A site that sets exposed aromatic and aliphatic side chains among carboxylates poses two problems at once: a binder has to cover the nonpolar surface while leaving the nearby charges paired or solvated. The target here, a VOC domain-containing protein, offered such a site along a helix and its neighboring strands and loops. None of these binders was made or assayed, so the structures and outcomes are all predictions.

Target sequence: MKAAFHLALPCDDIQKTKEFYVDILGANKGRGTNTWIDIDFYGNQVTFTNAGSFNFDFKNYRLSGQILPSFHFGVIVDMETWGKIYTKLFSMDIEVTTEVTFLENKAGEHISFFVTDPDGYQVEFKSFKNEKEIFTSI

Starting minibinder, 91 residues: MTVEELVNELHELRHEVYNNPKPEYFKEMYERIKDFLIKYKKMKGKATDKKVKKRLKILIKIAKKVVKNLKRHPEAQKEAKEAEKLLKKYA

The two are predicted to dock like this:
């Protein structure tokens, strides 16, 4: 097996986290207890542990006239999935960012939107114009 | 037509415009932008609910992105120019 990605994050409420990622964002529920849950987030293991409420203190930064969260995480999906998730969130009156384009007219061009989870995490859905360029360095 | 149906149609159009369409499709893409803007204008004129108004603002931002992406295609310059005029008129 190649190495697989794993991310562990604190959360305030396991049930709210489960509902957001599984029922809203279409992830799959894994193992869990009352104090932690594994989320199969589009093939990536994200573990949430109940650590009580906390404050985000991550600065934003500016890139090409856009203000972006310095800390965020997300997944790369195809354009069809990207559009379906966006449409579902919009139909549920869940606020998402307007589409942002990165590396326009360059290798690795991609689009993103962000949605805020129950704890304040910025979750990015990213889709590449050419999937073969995800790791292109130039 | 519902707002949700308009969102889905607009995302389909956005995807098609973004992914290097054959030049023969640019006229059809323009007509779909025009159709969206006509429907948008009717919905905007009838909107009294704050949530509906907010959703319409998001939809028009997506439509502006579609027109921007259409402008990126050298063979679509006529269609893109006309779509920009419609955006100014209806949005």
């Amino acid at each position: 097996m190649k190495a697989a990605f794993h991310l562990a994050l604190p959360c305030d409420d396991i049930q709210k986290t489960k509902e957001f990622y599984v029922d809203i964002l279409g992830a799959n529920k894994g193992r869990g207890t009352n104090t932690w849950i594994d989320i199969d987030f589009y093939g990536n293991q994200v573990t949430f542990t109940n650590a009580g409420s906390f404050n985000f203190d991550f600065k934003n930064y500016r890139l090409s006239g856009q203000i972006l969260p310095s800390f965020h995480f997300g997944v790369i999906v195809d354009m069809e999935t990207w559009g379906k998730i966006y449409t579902k969130l919009f139909s549920m009156d869940i606020e998402v960012t307007t589409e942002v384009t990165f590396l326009e007219n360059k290798a690795g061009e991609h689009i993103s939107f962000f949605v805020t989870d129950p704890d304040g995490y910025q979750v990015e859905f990213k889709s590449f114009k050419n999937e073969k360029e995800i790791f292109t360095s130039i | 037509m519902t707002v949700e149906e308009l969102v889905n149609e607009l995302h389909e159009l956005r995807h098609e415009v973004y992914n290097n369409p054959k030049p023969e499709y640019f006229k059809e893409m323009y007509e779909r932008i025009k159709d969206f803007l006509i429907k948008y204008k009717k919905m905007k004129g009838k909107a009294t609910d704050k949530k509906v108004k907010k959703r319409l603002k998001i939809l028009i931002k997506i439509a502006k992105k579609v027109v921007k992406n259409l402008k990126r295609h050298p063979e679509a310059q006529k269609e893109a120019k006309e779509a920009e005029k419609l955006l100014k008129k209806y949005a």

The binder met the target through its first and third helices. Each variant was built on the best design up to that point, which I call the reference, and compared with it. Residues belong to the binder unless marked as the target's.

The first variant was p.Asn8Leu, on helix 1, where asparagine only grazed target Thr87. What it produced was essentially unaltered predicted binding, and the start remained the reference. Leucine also just brushed that threonine, though His11 gained contact with target Gly83. The position was probably too peripheral for extra hydrophobicity to matter.

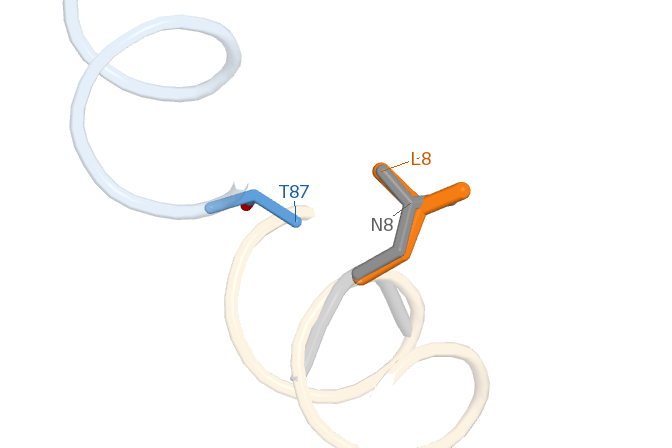
The p.Asn8Leu change beside target Thr87, with the old side chain gray, the new one orange and the target blue. These views use one predicted model apiece and draw its polar contacts as dashes; a bond that most other predictions lack is treated as absent in the text.

Next came p.Tyr18Lys with p.Arg55Met. Tyr18 had lain against target Met79, Glu109, Ile111 and Lys129, hydrogen bonding to the glutamate and lysine. Arg55, on helix 3, had rested on target Phe90, bonded to the backbone there and at target Ser91, and paired with target Asp93. With both changes, recognition was predicted to deteriorate sharply. No reliable binding arrangement emerged, and losing either the ring or the salt bridge could have been responsible.

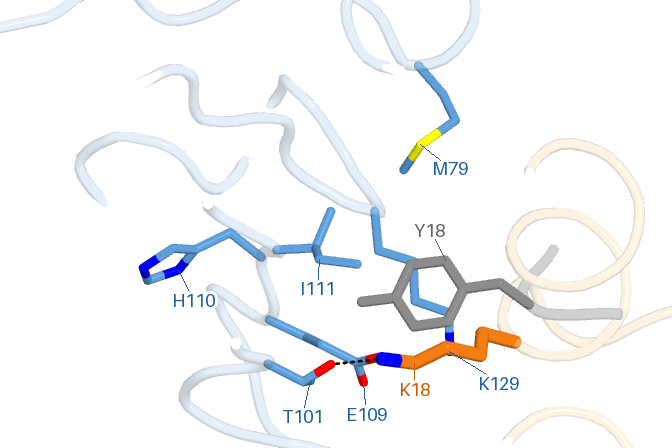
The p.Tyr18Lys change with target Met79, Glu109, Ile111 and Lys129.

Another variant combined p.Asn8His, p.Asn20Gln and p.Arg55Tyr. The asparagines had only skimmed target Thr87 and Lys129, whereas Arg55 had engaged target Phe90 and Asp93. Against the reference, the set was expected to lose heavily on binding. It could not be placed with confidence; I suspect the loss of arginine, although that change was not isolated.

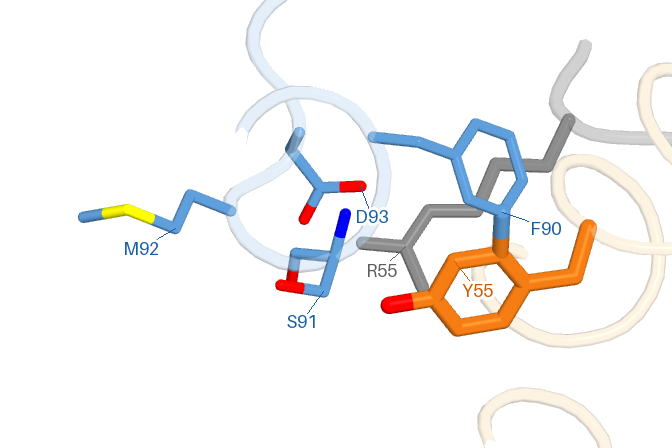
The p.Arg55Tyr change near target Phe90, Ser91 and Asp93.

The single change p.Arg14Met replaced a helix 1 arginine that touched target Ile111 and formed a salt bridge with target Glu99. It greatly weakened predicted affinity, leaving the binder's position uncertain. Methionine is long and flexible but neutral, which suggests that the charge mattered.

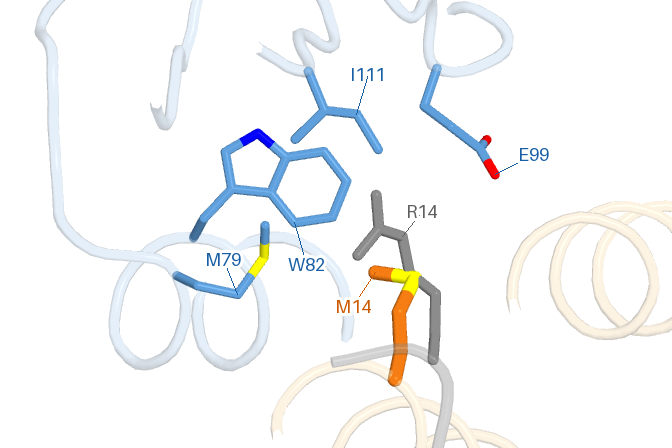
The p.Arg14Met change among target Trp82, Glu99 and Ile111.

Then p.His15Ile was paired with p.Arg55Lys. His15 had contacted target Met79, and Arg55 target Phe90, Ser91 and Asp93. The computed binding outlook was positive, and both changes entered the reference. Ile15 still met the methionine, while Lys55 kept the salt bridge and the packing and backbone bond at target Phe90, dropping the bond to target Ser91. Asn20 gained a hydrogen bond to target Lys129, and Val7 and Arg14 shed some packing. Isoleucine plausibly suited its nonpolar neighbor better, but the credit could not be divided.

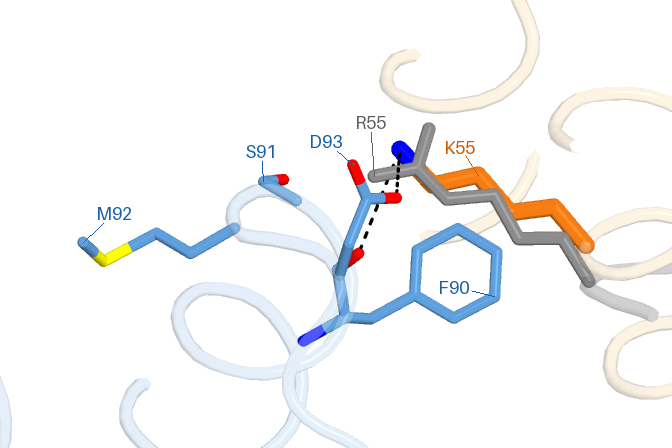
The p.Arg55Lys change beside target Phe90, Ser91 and Asp93.

On that background came p.Asn19His and p.Lys55Thr, replacing a loop residue at the edge of target Met79 and the lysine paired with target Asp93. What they produced was much weaker predicted binding, without a dependable model of the complex. Short, neutral threonine presumably could not stand in for the lysine, though His19 may have contributed.

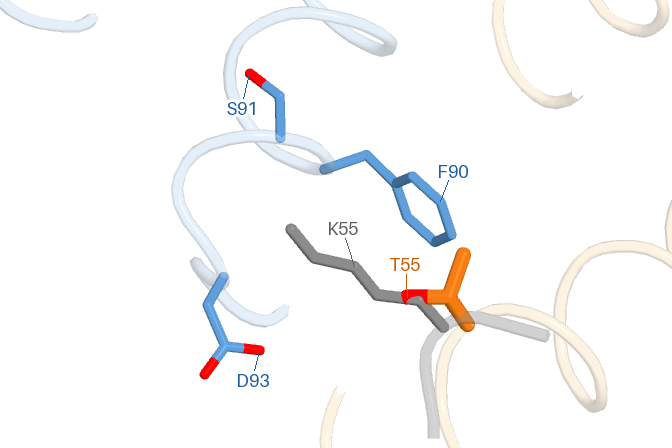
The p.Lys55Thr change with target Phe90 and Asp93.

The change p.Val7Gly removed a side chain that rested on target Phe90. Recognition was predicted to improve, and Gly7 was carried forward. Glycine hardly reached the ring, and Val3 lost its packing there, as did Lys65 on target Glu99. However, His11 now lay against target Thr87 and Phe90. Glycine usually costs helix stability, so my reading is that the freed space let helix 1 settle more favorably.

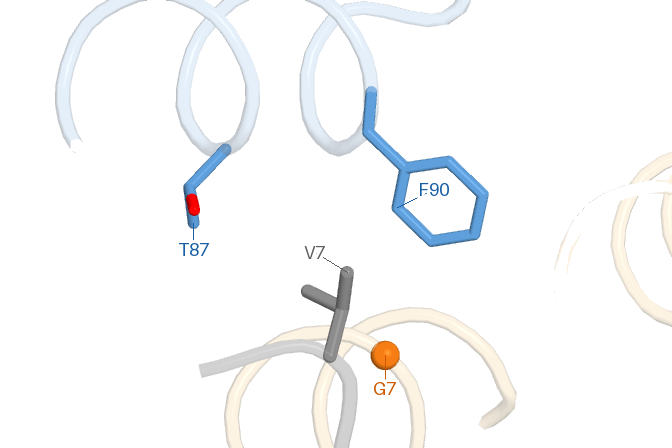
The p.Val7Gly change opposite target Thr87 and Phe90.

The changes p.Gly7Leu, p.Lys55Tyr and p.Leu59Trp all surrounded target Phe90, which Gly7 had brushed and the other two had pressed against. They likely lost badly to the reference on predicted binding. Leu7 reached the ring, but His11 lost its new contacts, Tyr55 kept only the backbone bond, and Trp59 found no lasting partner. Crowding and the missing salt bridge were both plausible causes.

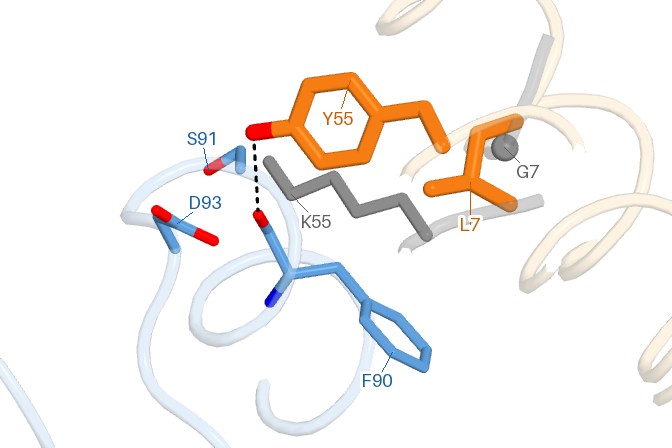
The p.Lys55Tyr and p.Gly7Leu changes around target Phe90, Ser91 and Asp93.

The change p.Ile15Phe enlarged a residue that by then touched target Met79, Trp82 and Gly83. It weakened predicted affinity. Phenylalanine met the same neighbors, while Asn19 lost contact with target Met79. The contacts explained little, although a rigid ring may have fitted this helix surface less well.

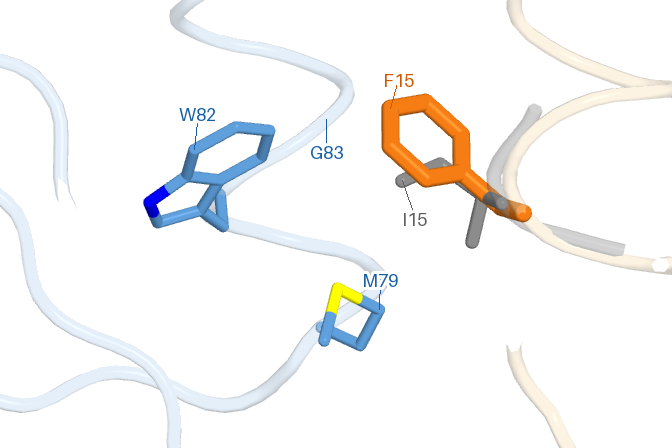
The p.Ile15Phe change against target Met79, Trp82 and Gly83.

With p.Arg14Leu, the arginine lying on target Trp82 and paired with target Glu99 became aliphatic. The computed outlook was strongly negative. Leucine touched the glutamate without compensating its charge, and His11 and Ile15 lost some packing, although Lys65 gained contacts with that same glutamate. As with methionine, the missing positive charge was the likeliest reason.

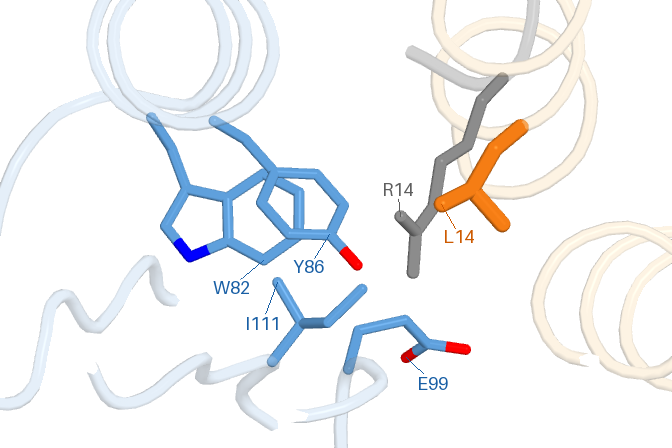
The p.Arg14Leu change near target Trp82, Tyr86 and Glu99.

The next variant carried p.Val3Phe, p.Tyr18His and p.Ile62Met. Val3 had scarcely reached target Phe90, Tyr18 had spanned target Met79, Ile111 and Lys129, and Ile62 had met target Tyr86. The result was far weaker modelled binding. Phe3 and Met62 packed against their aromatic neighbors, but His18 lost target Ile111 and the tyrosine's hydrogen bonds, and His11 shifted toward target Trp82 and Gly83. Either the smaller ring or a displaced helix could have caused the decline.

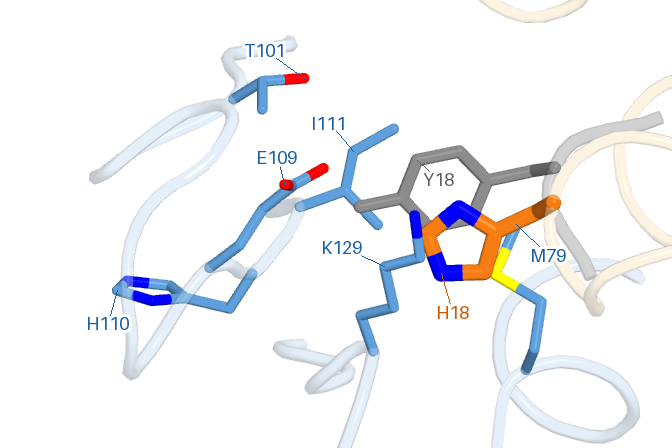
The p.Tyr18His change among target Met79, Glu109, Ile111 and Lys129.

Then came p.Glu4Asn, p.Ile62Val and p.Arg72Gly. Glu4 had sat near target Asp93, and Ile62 on target Tyr86. Arg72 had bonded to target Asn105 and Glu109 while lying close to target Lys129. Recognition was expected to improve, and all three joined the reference. Asn4 touched target Ser91 and hydrogen bonded to its backbone, Val62 kept the tyrosine contact, and Gly72 left the interface. Tyr18 exchanged its bond to target Glu109 for bonds to the backbone of target Ser127 and Lys129, while Asn20 lost its hydrogen bond. Relief of like-charge repulsion may have helped, but no change was tested alone.

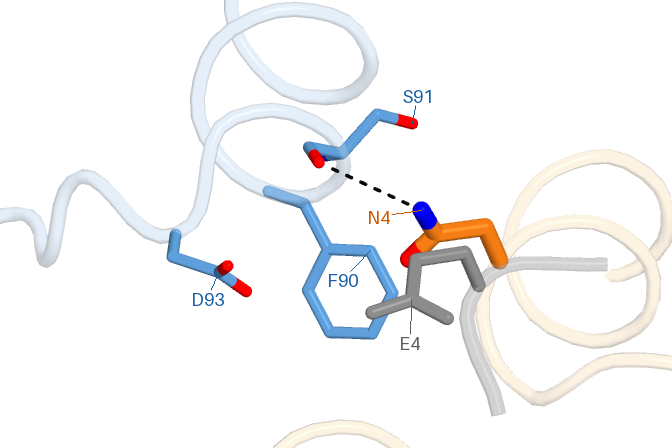
The p.Glu4Asn change beside target Phe90, Ser91 and Asp93.

The pair p.Arg14Val and p.Lys55Trp replaced the partners of target Glu99 and Asp93. Against the reference, it was predicted to lose by a wide margin. No trustworthy placement was found, probably because neither new side chain could pair with a carboxylate.

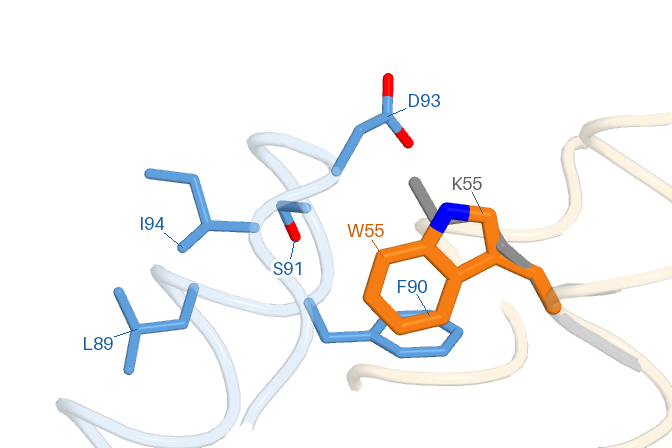
The p.Lys55Trp change, overlaid on the earlier design's pose, with target Phe90 and Asp93.

Another set comprised p.Tyr18Arg, p.Lys51Arg and p.Leu59Asp. Tyr18 had bonded to the target backbone beside target Ile111, Lys51 had paired with target Asp93, and Leu59 had covered part of target Phe90. Predicted affinity fell steeply, and the new contacts could not be assigned. Putting charges at two packing positions seemed a likelier cause than the conservative change at 51.

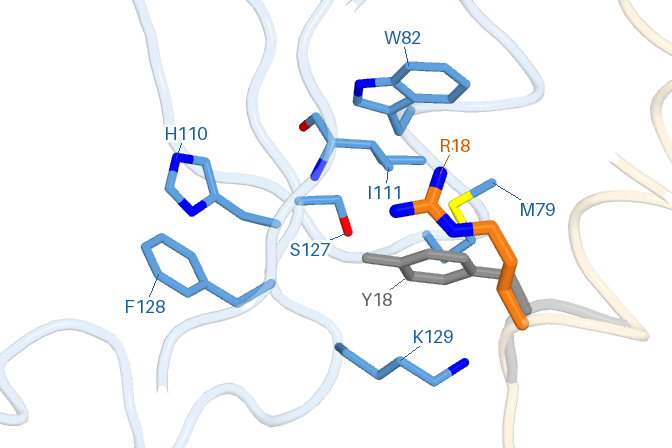
The p.Tyr18Arg change, overlaid on the earlier design's pose, with target Met79, Ile111, Ser127 and Lys129.

The changes p.Tyr18Met, p.Lys55Ala and p.Ile58Phe altered that same tyrosine and two residues lying on target Phe90. The modelled outlook was very poor. Met18 retained only target Met79, and Ala55 lost the salt bridge and backbone bond. Phe58 reached target Tyr86 as well as Phe90, but Val62 lost its contact. The added aromatic packing apparently could not repay these losses.

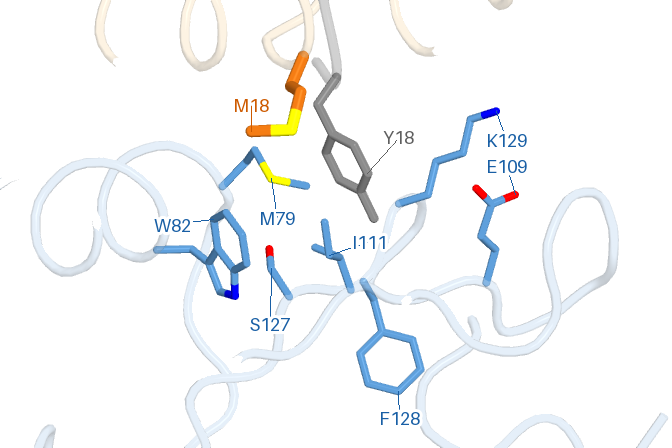
The p.Tyr18Met change with target Met79, Ile111, Ser127 and Lys129.

Next were p.Gly7Ile, p.Arg14Ile and p.Lys68Ile, at the glycine facing target Phe90 and the partners of target Glu99 and Glu104. What they produced was much weaker computed binding, with no convincing bound arrangement. That agreed with the earlier single changes at 7 and 14, so it said little about Lys68.

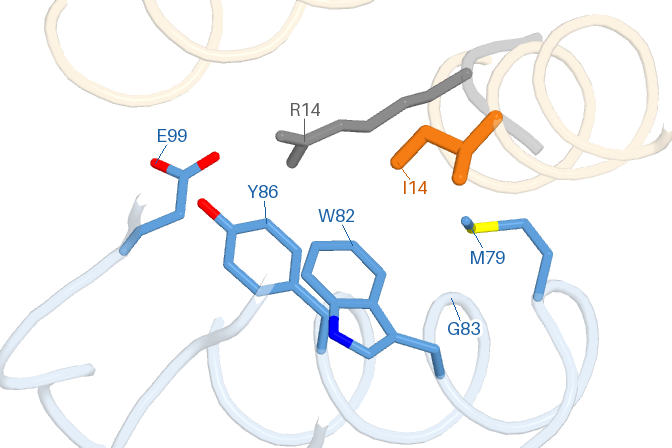
The p.Arg14Ile change near target Trp82, Tyr86 and Glu99.

The variant with p.Asn4Ser and p.Lys65Val replaced the asparagine bonded to target Ser91 and a lysine that now formed a salt bridge with target Glu99. Recognition was predicted to deteriorate severely. Ser4 only skimmed the surface, Val65 made no persistent contact, and Tyr18 switched from the target backbone back to target Glu109. Both replacements were probably too short, and valine also lacked the charge.

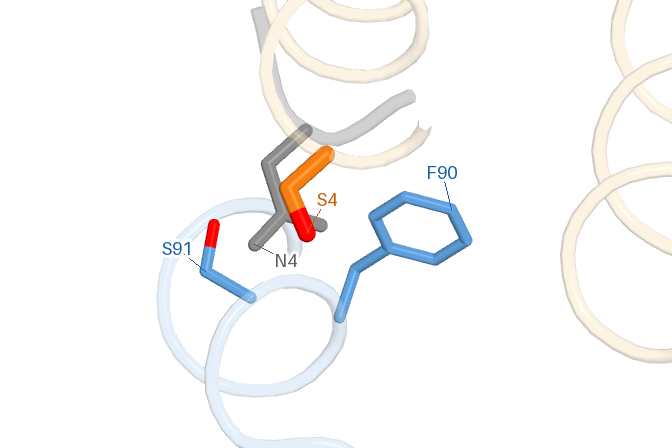
The p.Asn4Ser change beside target Phe90 and Ser91.

Together, p.Lys55Met and p.Lys65Met exchanged lysines paired with target Asp93 and Glu99 for side chains of similar length. They were expected to lose heavily to the reference, and the complex could not be modelled reliably. With size roughly preserved, at least one of the ammonium groups appeared to be important.

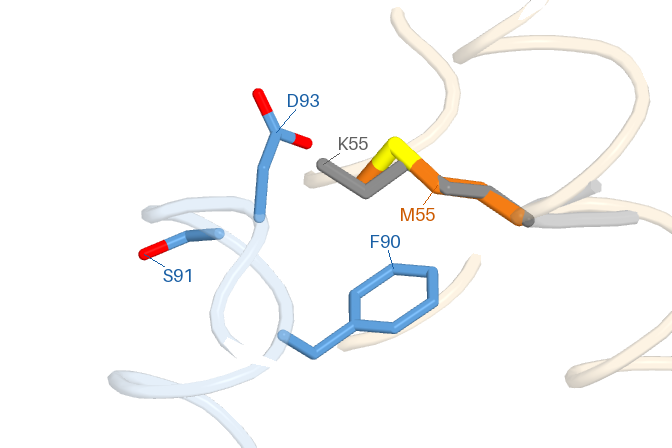
The p.Lys55Met change near target Phe90 and Asp93.

The change p.Ile15Phe returned alongside p.Pro74Lys. Ile15 had touched target Met79, Glu80 and Gly83, while Pro74, in a loop, had no regular partner. The pair weakened predicted affinity. Lys74 stayed out of the interface, Phe15 lost target Gly83, Tyr18 lost its bonds to the target backbone, and Val62 left target Tyr86. Given its earlier result alone, phenylalanine was the likelier cause.

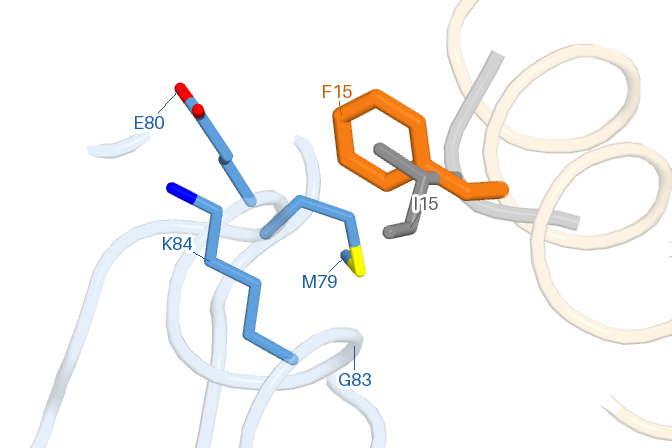
The p.Ile15Phe change against target Met79, Glu80 and Gly83.

The best design overall carried p.Glu4Asn, p.Val7Gly, p.His15Ile, p.Arg55Lys, p.Ile62Val and p.Arg72Gly. It was predicted to bind far better than the start, with a confidently modelled interface.

Its sequence: MTVNELGNELHELRIEVYNNPKPEYFKEMYERIKDFLIKYKKMKGKATDKKVKKKLKILIKVAKKVVKNLKGHPEAQKEAKEAEKLLKKYA

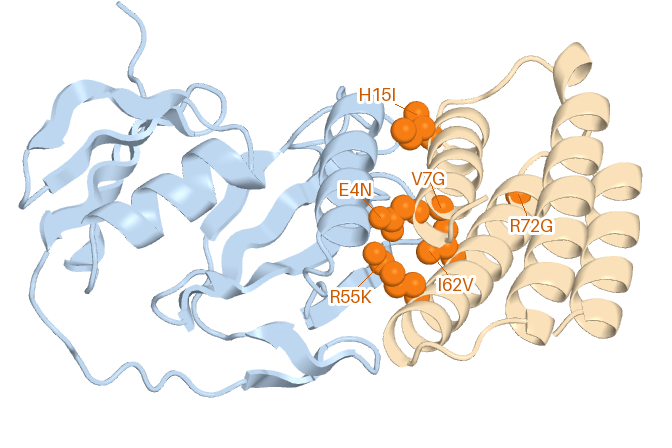
The final complex, with the target pale blue, the binder pale orange and side chains differing from the start as orange spheres.

For this target, the predictions favored compact nonpolar packing supported by long, positively charged side chains. Ile15 lay on target Met79, His11 and Val62 on target Tyr86, and Ile58 and Leu59 on target Phe90, opposite which glycine did best at position 7. Arginine at 14, facing target Glu99, had the clearest support among the charges. Lysines at 55 and 65, facing target Asp93 and Glu99, were supported only by combined changes, as were the hydrogen bonding Asn4 and Tyr18. Lys51, Lys54 and Lys68 supplied further salt bridges whose individual worth was not tested.

The predictions argued against neutral replacements at 14 and 55, phenylalanine at 15, and giving up the ring and hydroxyl at 18. More tentatively, they favored avoiding extra bulk around target Phe90 and keeping like charges away from target Asp93 and Lys129.